# A nanobody against a DUF427 protein

The target is a bacterial DUF427 domain-containing protein: MRASVKGSVVADSNDVIACAGYQYFPTRDVRTEWLEKTARTPDDLKCPHGVQFYDVIIDGDRYARAAWQYEAPLPAMQATAERFGFWRDVEVKP

The starting nanobody, numbered sequentially along its chain, is: ELQLVESGGGLVQAGGSLTVSCAASGDTISNYLMGWSRQAPGKERELVAEISAEGDANYADTVKGRFTISRDNAKNTLYLQMNSLKPEDTAMYYCAAIRGPSSFRVAGHWGQGTQVTVSG

The predicted pose of the binder on its target:
């Protein structure tokens, strides 16, 4: 499973968990040097799972809030603990 | 497009039980984190329960031990069994299909709601 932006691979793993329509990549398989935490919005703070969004930054190009991690997942999302999800400008394919 | 229709609300006495249902159409619920929220007059909408596609559930502290969320992916239907009802449970109950990485409040889909009124 690969997460990429315009051909640049931000994550590549054979240990991905599918949950609630998204693929969750273990941190060890993610280029975390390309991820930058964003300030939590009022809506982010209402998430019961402690969502933290990240911008994906590749060669100076910023893809806003294109990755996330649940920092305090409740049981319904516990399988995603310490993993990154990707969406928007980030394409996820086998 | 996923569409959600809640039903089964009504008037019950305190200590009673009620099951509310959510029928989904236009898409399958099998890939969604599903949940129930409620809103009482003058209050913000609050999360009541969530259930993953795999059946893992979590509940608000105010309903733990009294409410049970379940899903039937074959019937494309979500349920909330409510036992030991209290007047404080009086609210409009909304089914939600949670999409995206945020709370149900940023999910793109919920229904019109079903009213539950608990008389004391």
């Amino acid at each position: 499973m690969r997460a990429s932006v315009k051909g640049s691979v931000v994550a590549d793993s054979n240990d991905v968990i599918a949950c609630a329509g998204y693929q969750y990549f273990p941190t060890r398989d993610v280029r975390t040097e390309w991820l930058e935490k964003t300030a939590r919005t009022p809506d982010d703070l209402k998430c019961p799972h402690g969502v933290q969004f990240y911008d994906v930054i590749i060669d100076g190009d910023r893809y806003a809030r294109a990755a996330w991690q649940y920092e305090a997942p409740l049981p319904a999302m516990q399988a995603t603990a310490e993993r990154f999800g990707f969406w928007r400008d980030v394409e996820v394919k086998p | 497009e996923l569409q959600l229709v809640e039903s089964g609300g009504g008037l019950v006495q305190a200590g009673g039980s009620l099951t509310v249902s959510c029928a989904a159409s236009g898409d399958t619920i099998s890939n969604y984190l599903m949940g129930w929220s409620r809103q009482a007059p003058g209050k913000e909408r609050e999360l009541v329960a969530e259930i993953s596609a795999e059946g893992d559930a979590n509940y608000a502290d105010t309903v733990k031990g009294r409410f049970t969320i379940s899903r039937d992916n074959a019937k494309n239907t979500l349920y909330l069994q409510m036992n030991s009802l209290k007047p404080e449970d009086t609210a409009m109950y909304y089914c939600a299909a949670i999409r995206g990485p945020s709370s149900f409040r940023v999910a793109g889909h919920w229904g019109q709601g079903t009213q539950v009124t608990v008389s004391g």

All structures and binding effects described here are inferred by computation, not observed in an experiment.

## The three CDR loops

What happens when G100F puts an aromatic ring into the binder's CDR3? The predicted effect is negative. Phenylalanine adds bulk and restricts a backbone that glycine leaves flexible, but neither version docks convincingly, so no contact explains the result. The starting sequence remains the working design.

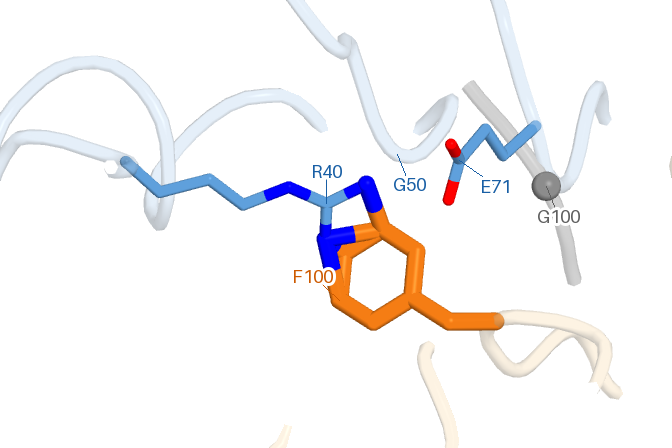
G100F near target R40, G50 and E71, with the old binder overlaid on the new pose (old side chain gray, new orange, target residues blue). Here and below, any dashes link polar atoms that lie close in one sampled model; the discussion ignores those that don't recur across predictions.

How does a negative charge in CDR2 fare, with S52D? It underperforms in silico and is dropped. A small hydroxyl gives way to a carboxylate, but with the binder's placement still uncertain, we cannot say what that charge faces.

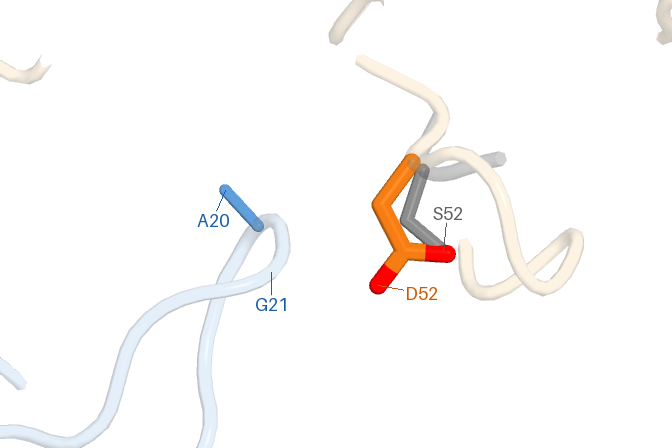
S52D near target A20 and G21, with the old binder overlaid on the new pose.

What about making CDR1 more polar with L33Q? This mutation is predicted to be deleterious, so leucine stays. Glutamine offers hydrogen bonds at the expense of hydrophobic surface, though there is no dependable complex in which to examine that trade.

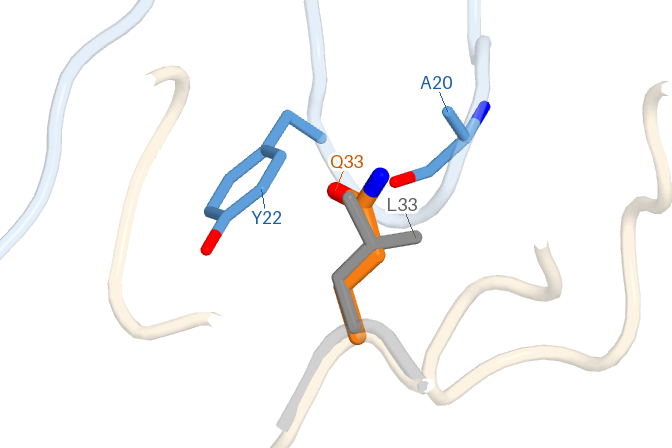
L33Q near target A20 and Y22, with the old binder overlaid on the new pose.

Does removing a charge from CDR2 with E50T help? The predicted effect is negative. Threonine is shorter than glutamate and branches close to the backbone, but neither design settles on the target, leaving the cause open.

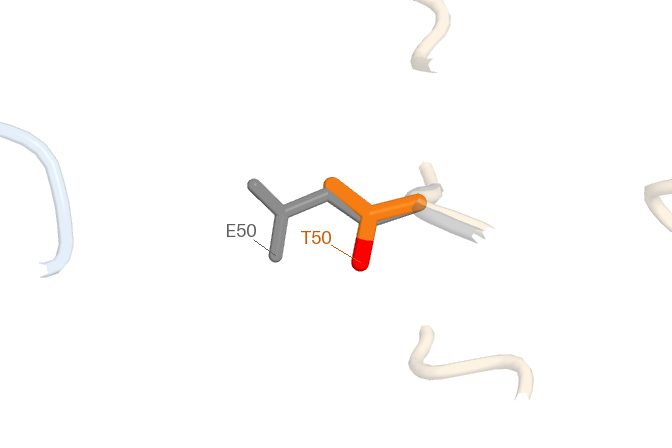
E50T, with the old binder overlaid on the new pose and no target residue close enough to draw.

Would a ring suit the same position, as in E50H? It also underperforms in silico, and glutamate stays. Histidine can donate or accept hydrogen bonds, yet the model gives it no reliable partner.

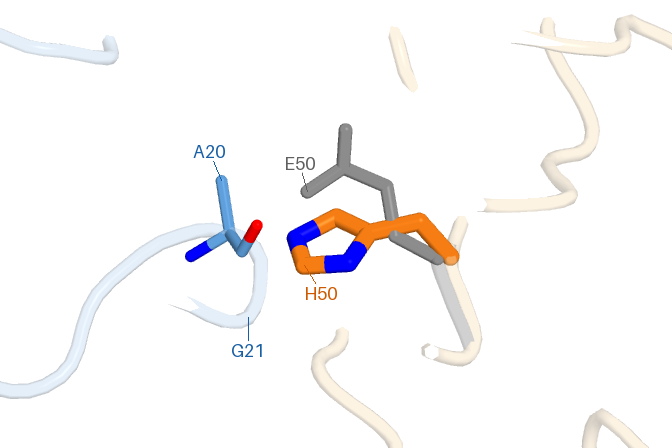
E50H near target A20 and G21, with the old binder overlaid on the new pose.

What does a neutral amide do in CDR2, with S52N? It is predicted to be strongly beneficial. The previously unsettled binder now takes a well-defined position, where its N52 rests against target A76 and hydrogen-bonds to that residue's backbone. Asparagine reaches farther than serine and, unlike the similarly sized aspartate tried earlier, is uncharged and can donate a hydrogen bond. That combination plausibly suits this stretch of backbone. S52N enters the working design.

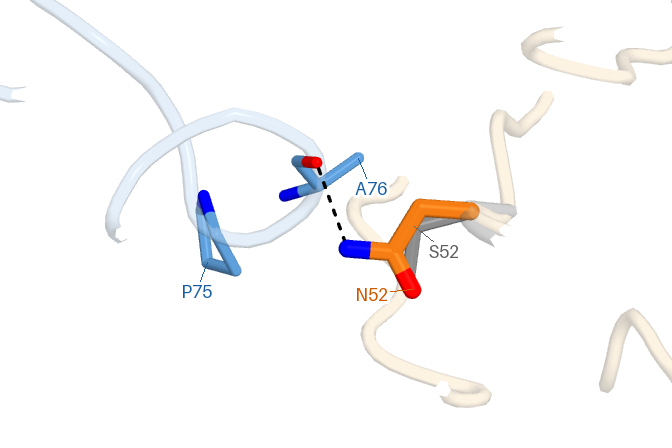
S52N beside target P75 and A76.

Can the binder's acid at position 50 be shortened with E50D? The predicted effect is strongly negative. In the working design, E50 hydrogen-bonds to target H49, whereas the aspartate variant has no reliable placement. The charge is unchanged and only one methylene is missing, which suggests that reach matters.

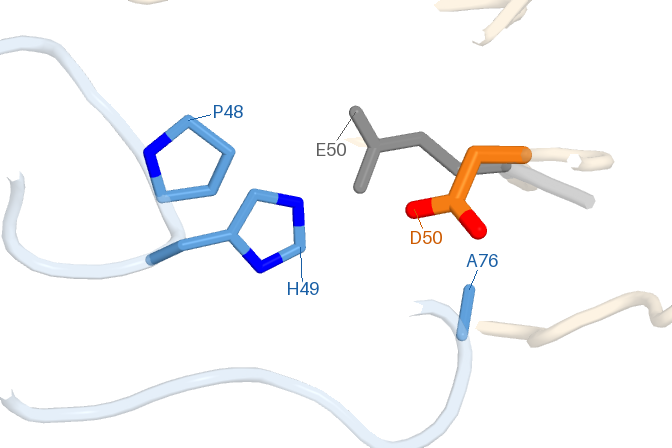
E50D beside target P48, H49 and A76.

Does E50T behave differently now that the binder carries N52? It is predicted to be severely damaging. The well-defined complex is lost, along with the bond to target H49. Threonine has a hydroxyl to offer, but probably holds it too close to the backbone to replace glutamate, which stays.

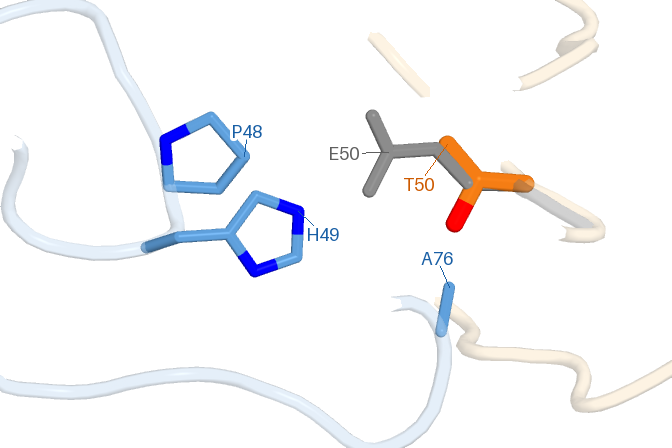
E50T overlaid on the earlier pose, beside target P48, H49 and A76.

## CDR3 and the target's aromatic residues

How does an aromatic side chain fare in mid-CDR3, with P101Y? It underperforms in silico. The binder's P101 nestles against target F53, W68 and W87, while its backbone hydrogen-bonds to target Y70. Tyrosine makes no lasting contact, and the binder sits differently. A compact proline ring may fit these aromatic faces in a way that a projecting phenol cannot.

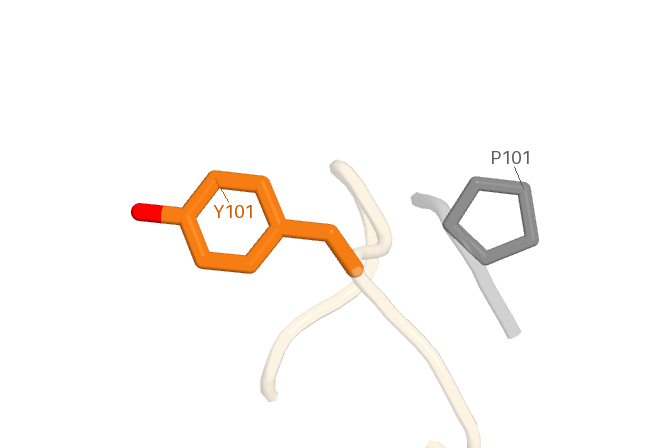
P101Y, with the old binder overlaid on the new pose and no target residue close enough to draw.

And the larger ring system of P101W? This is predicted to be highly deleterious. Proline's three aromatic contacts give way to an uncertain placement of the whole binder. Tryptophan has ample hydrophobic surface, but may be too bulky here or may change the loop's shape. Proline stays.

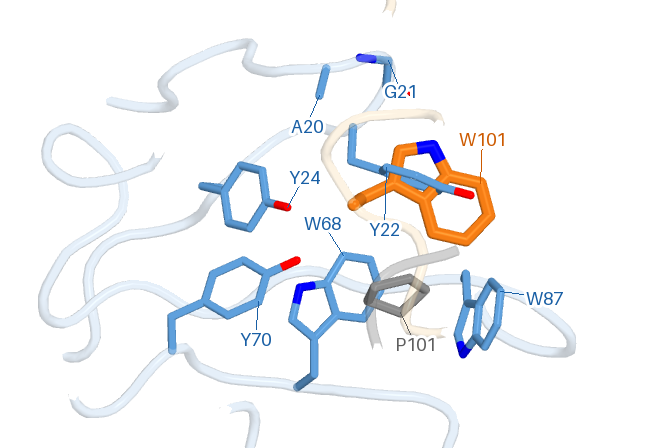
P101W overlaid on the earlier pose, among target residues including Y22, W68, Y70 and W87.

What if the next binder residue becomes an acid, through S102E? The variant outperforms the working design in silico. Serine only grazes target D44, V51 and F53, whereas glutamate lies against target W87 and forms a salt bridge with target R88. Its length seems useful, supplying methylenes for packing and a charge at the tip.

The loop also adjusts. Binder R99 gains contact with target Y22, and the backbone hydrogen bond to target Y70 passes from binder P101 to G100. Any of these changes may contribute, and S102E is carried forward.

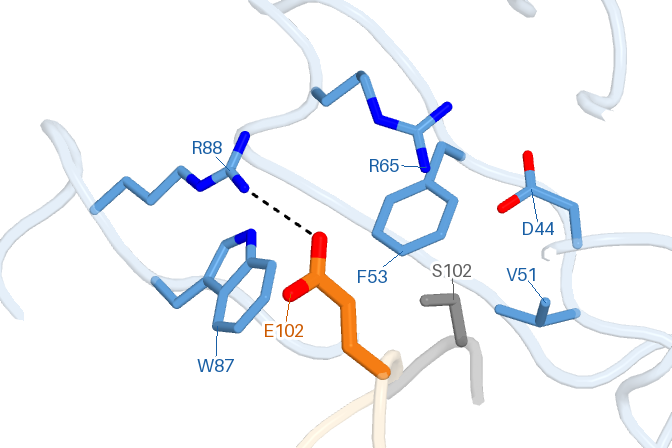
S102E among target D44, V51, F53, R65, W87 and R88.

Can another aliphatic residue stand in for proline, as in P101I? The predicted effect is strongly negative. Isoleucine touches the same target residues, F53, W68 and W87, so the contacts do not explain the loss. One possibility is that proline's ring holds CDR3 in a useful shape by restricting its backbone.

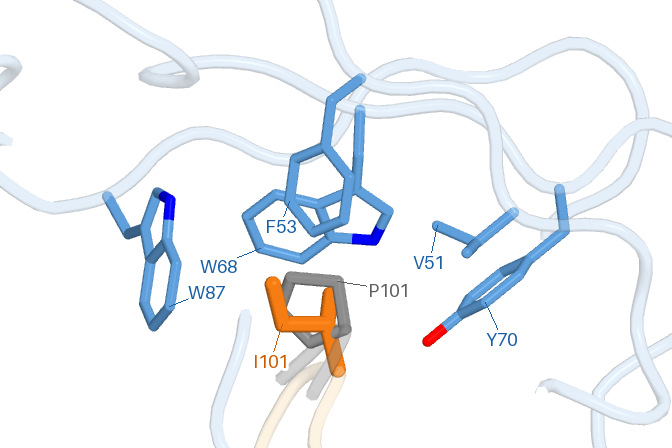
P101I among target V51, F53, W68, Y70 and W87.

What comes of trading a CDR3 charge for a ring, with R99Y? It underperforms by a wide margin in silico. Arginine lies against target G21 and Y22, while tyrosine merely brushes target A20 and Y22. The flexible arginine chain probably follows this surface better than a rigid ring does, and it is retained.

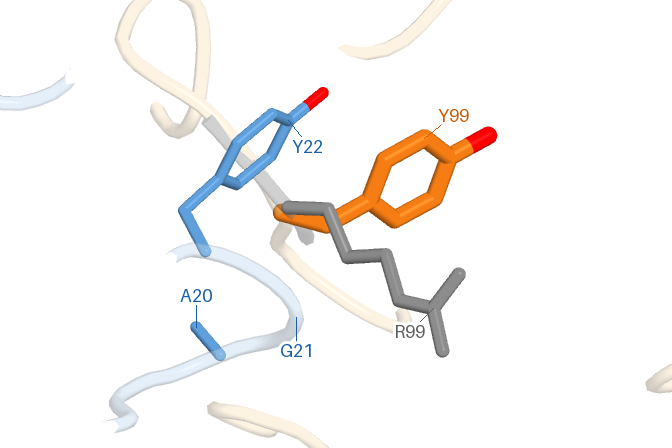
R99Y beside target A20, G21 and Y22.

## The acidic residues of CDR2

Does the binder's aspartate matter when D56H replaces it? The mutation is predicted to be neutral. Aspartate leans on target P75, and histidine makes only glancing contact with target P75 and A76. Neither the charge nor that packing appears essential, but with no clear gain, the working design keeps D56.

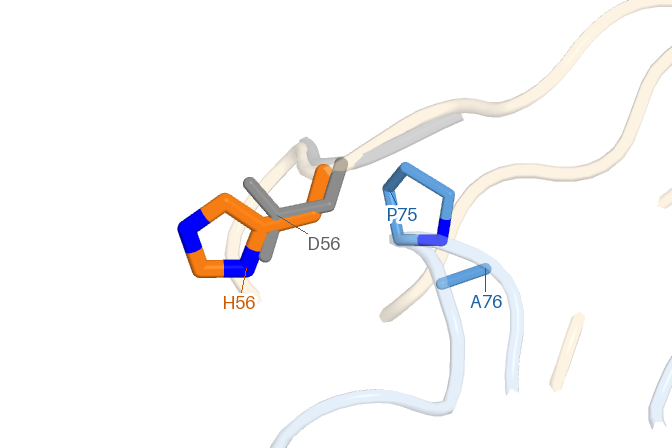
D56H beside target P75 and A76.

Could a hydrophobic side chain serve at binder position 50, with E50L? It is predicted to be severely damaging. Leucine's side chain cannot hydrogen-bond to target H49, and the binder no longer docks convincingly. Together with the aspartate and threonine rounds, this suggests a need for both glutamate's length and its polar tip.

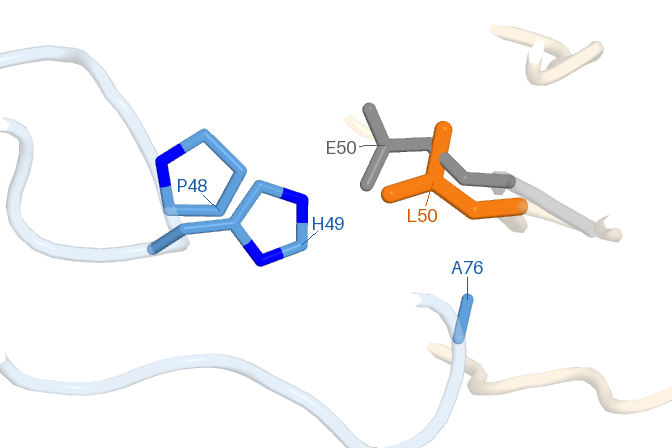
E50L beside target P48, H49 and A76.

## CDR3 beside the target's helix and strands

What does reversing a CDR3 charge with R105E do? It is predicted to be advantageous. Arginine forms a salt bridge with target D43, but also presses against the positively charged target K46. Glutamate gives up the bridge and only skims K46, so relief of repulsion is a likelier explanation than a new ion pair.

Elsewhere, binder E50 gains packing against target A76, and binder S103 against target C47. Binder L33 loses contact with target M77, and binder E102 loses its salt bridge to target R88. The gain may reflect this whole rearrangement, and R105E joins the working design.

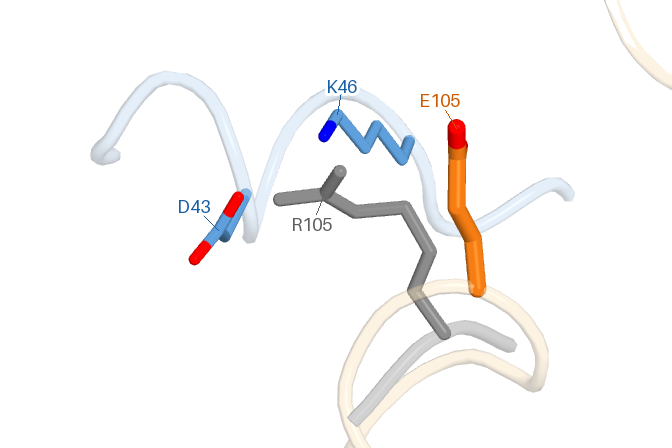
R105E beside target D43 and K46.

Would a further acid in CDR3 fit, with P101E? The predicted effect is strongly negative. Where proline meets target F53, W68 and W87, glutamate finds no steady partner, and the binder shifts to another pose. Burying a carboxylate among aromatic rings is generally costly, which may add to the loss of proline's rigidity.

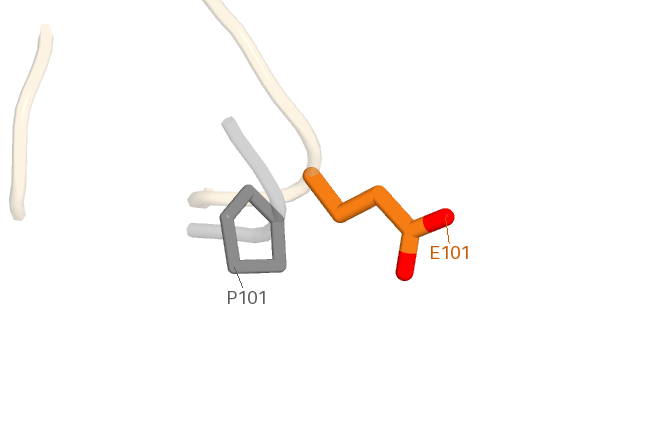
P101E, with the old binder overlaid on the new pose and no target residue close enough to draw.

How about keeping that position nonpolar with P101L? It underperforms badly in silico. The packing against the target's three aromatic residues gives way to a complex that cannot be placed reliably. Since aromatic, aliphatic and acidic replacements all fall short, proline's particular shape seems to matter more than hydrophobicity alone.

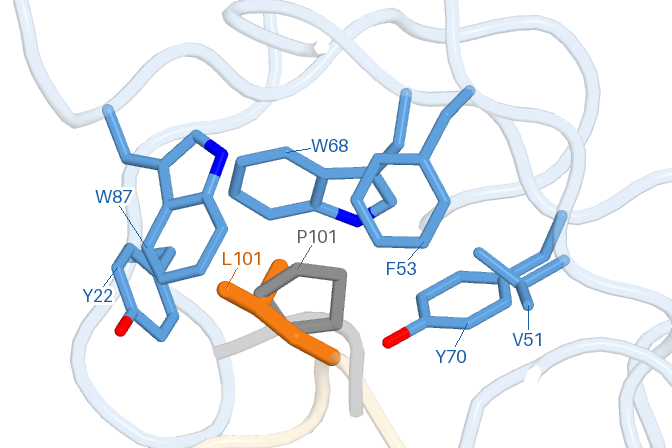
P101L among target Y22, V51, F53, W68, Y70 and W87.

## The end of CDR2

What happens when N58F swaps a binder amide for a phenyl ring? It is predicted to be tolerated, with no clear gain. Both side chains rest on target L74 and P75, but phenylalanine lacks asparagine's hydrogen bond to the backbone of target A76. Binder N52 also loses its packing against A76, while binder L33 regains target M77 and the backbone of binder P101 bonds to target Y70 again. These changes may roughly cancel, and N58 stays.

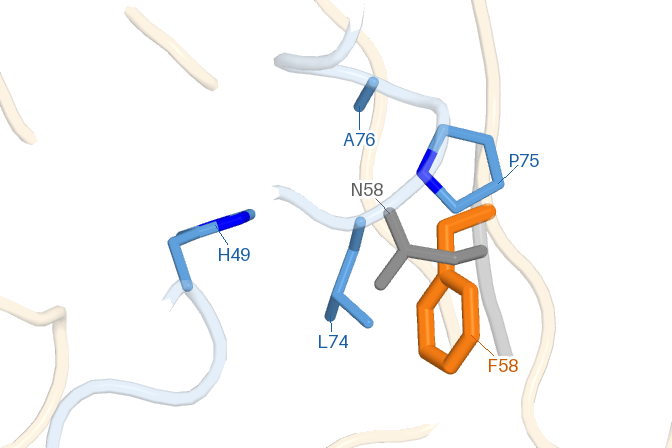
N58F beside target H49, L74, P75 and A76.

## The whole interface

The best design is S52N+S102E+R105E, which far outperforms the start in silico and has a confidently modelled interface: ELQLVESGGGLVQAGGSLTVSCAASGDTISNYLMGWSRQAPGKERELVAEINAEGDANYADTVKGRFTISRDNAKNTLYLQMNSLKPEDTAMYYCAAIRGPESFEVAGHWGQGTQVTVSG

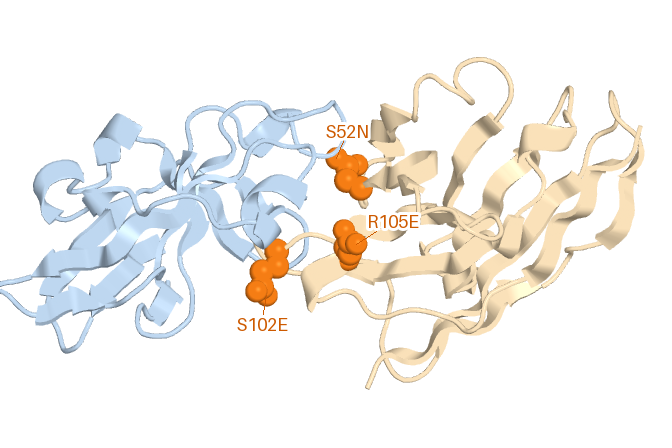
The final complex, with the target pale blue, the binder pale orange and the side chains that differ from the start as orange spheres.

So what does this target want from a binder? In CDR2, the predictions favor polar side chains of suitable reach: glutamate at 50 to bond with target H49, and asparagine at 52 for the backbone of target A76. Binder position 58 covers target L74 and P75 with either asparagine or phenylalanine, and position 56 accepts aspartate or histidine.

In CDR3, they favor proline at 101 against target F53, W68 and W87. It is flanked by glycine at 100, whose backbone bonds to target Y70, and glutamate at 102, which lies on target W87. Near target K46, glutamate is preferred to arginine at binder position 105, even at the cost of salt bridges. Binder S103 and V106 add packing against target C47 and D43 respectively, and N31 in CDR1 makes a backbone-to-backbone bond with target G21, though no round tests these three.

The predictions argue against shortening binder E50 or making it nonpolar, placing aspartate at 52, putting tyrosine in place of R99, and replacing P101, even with a residue that touches the same partners.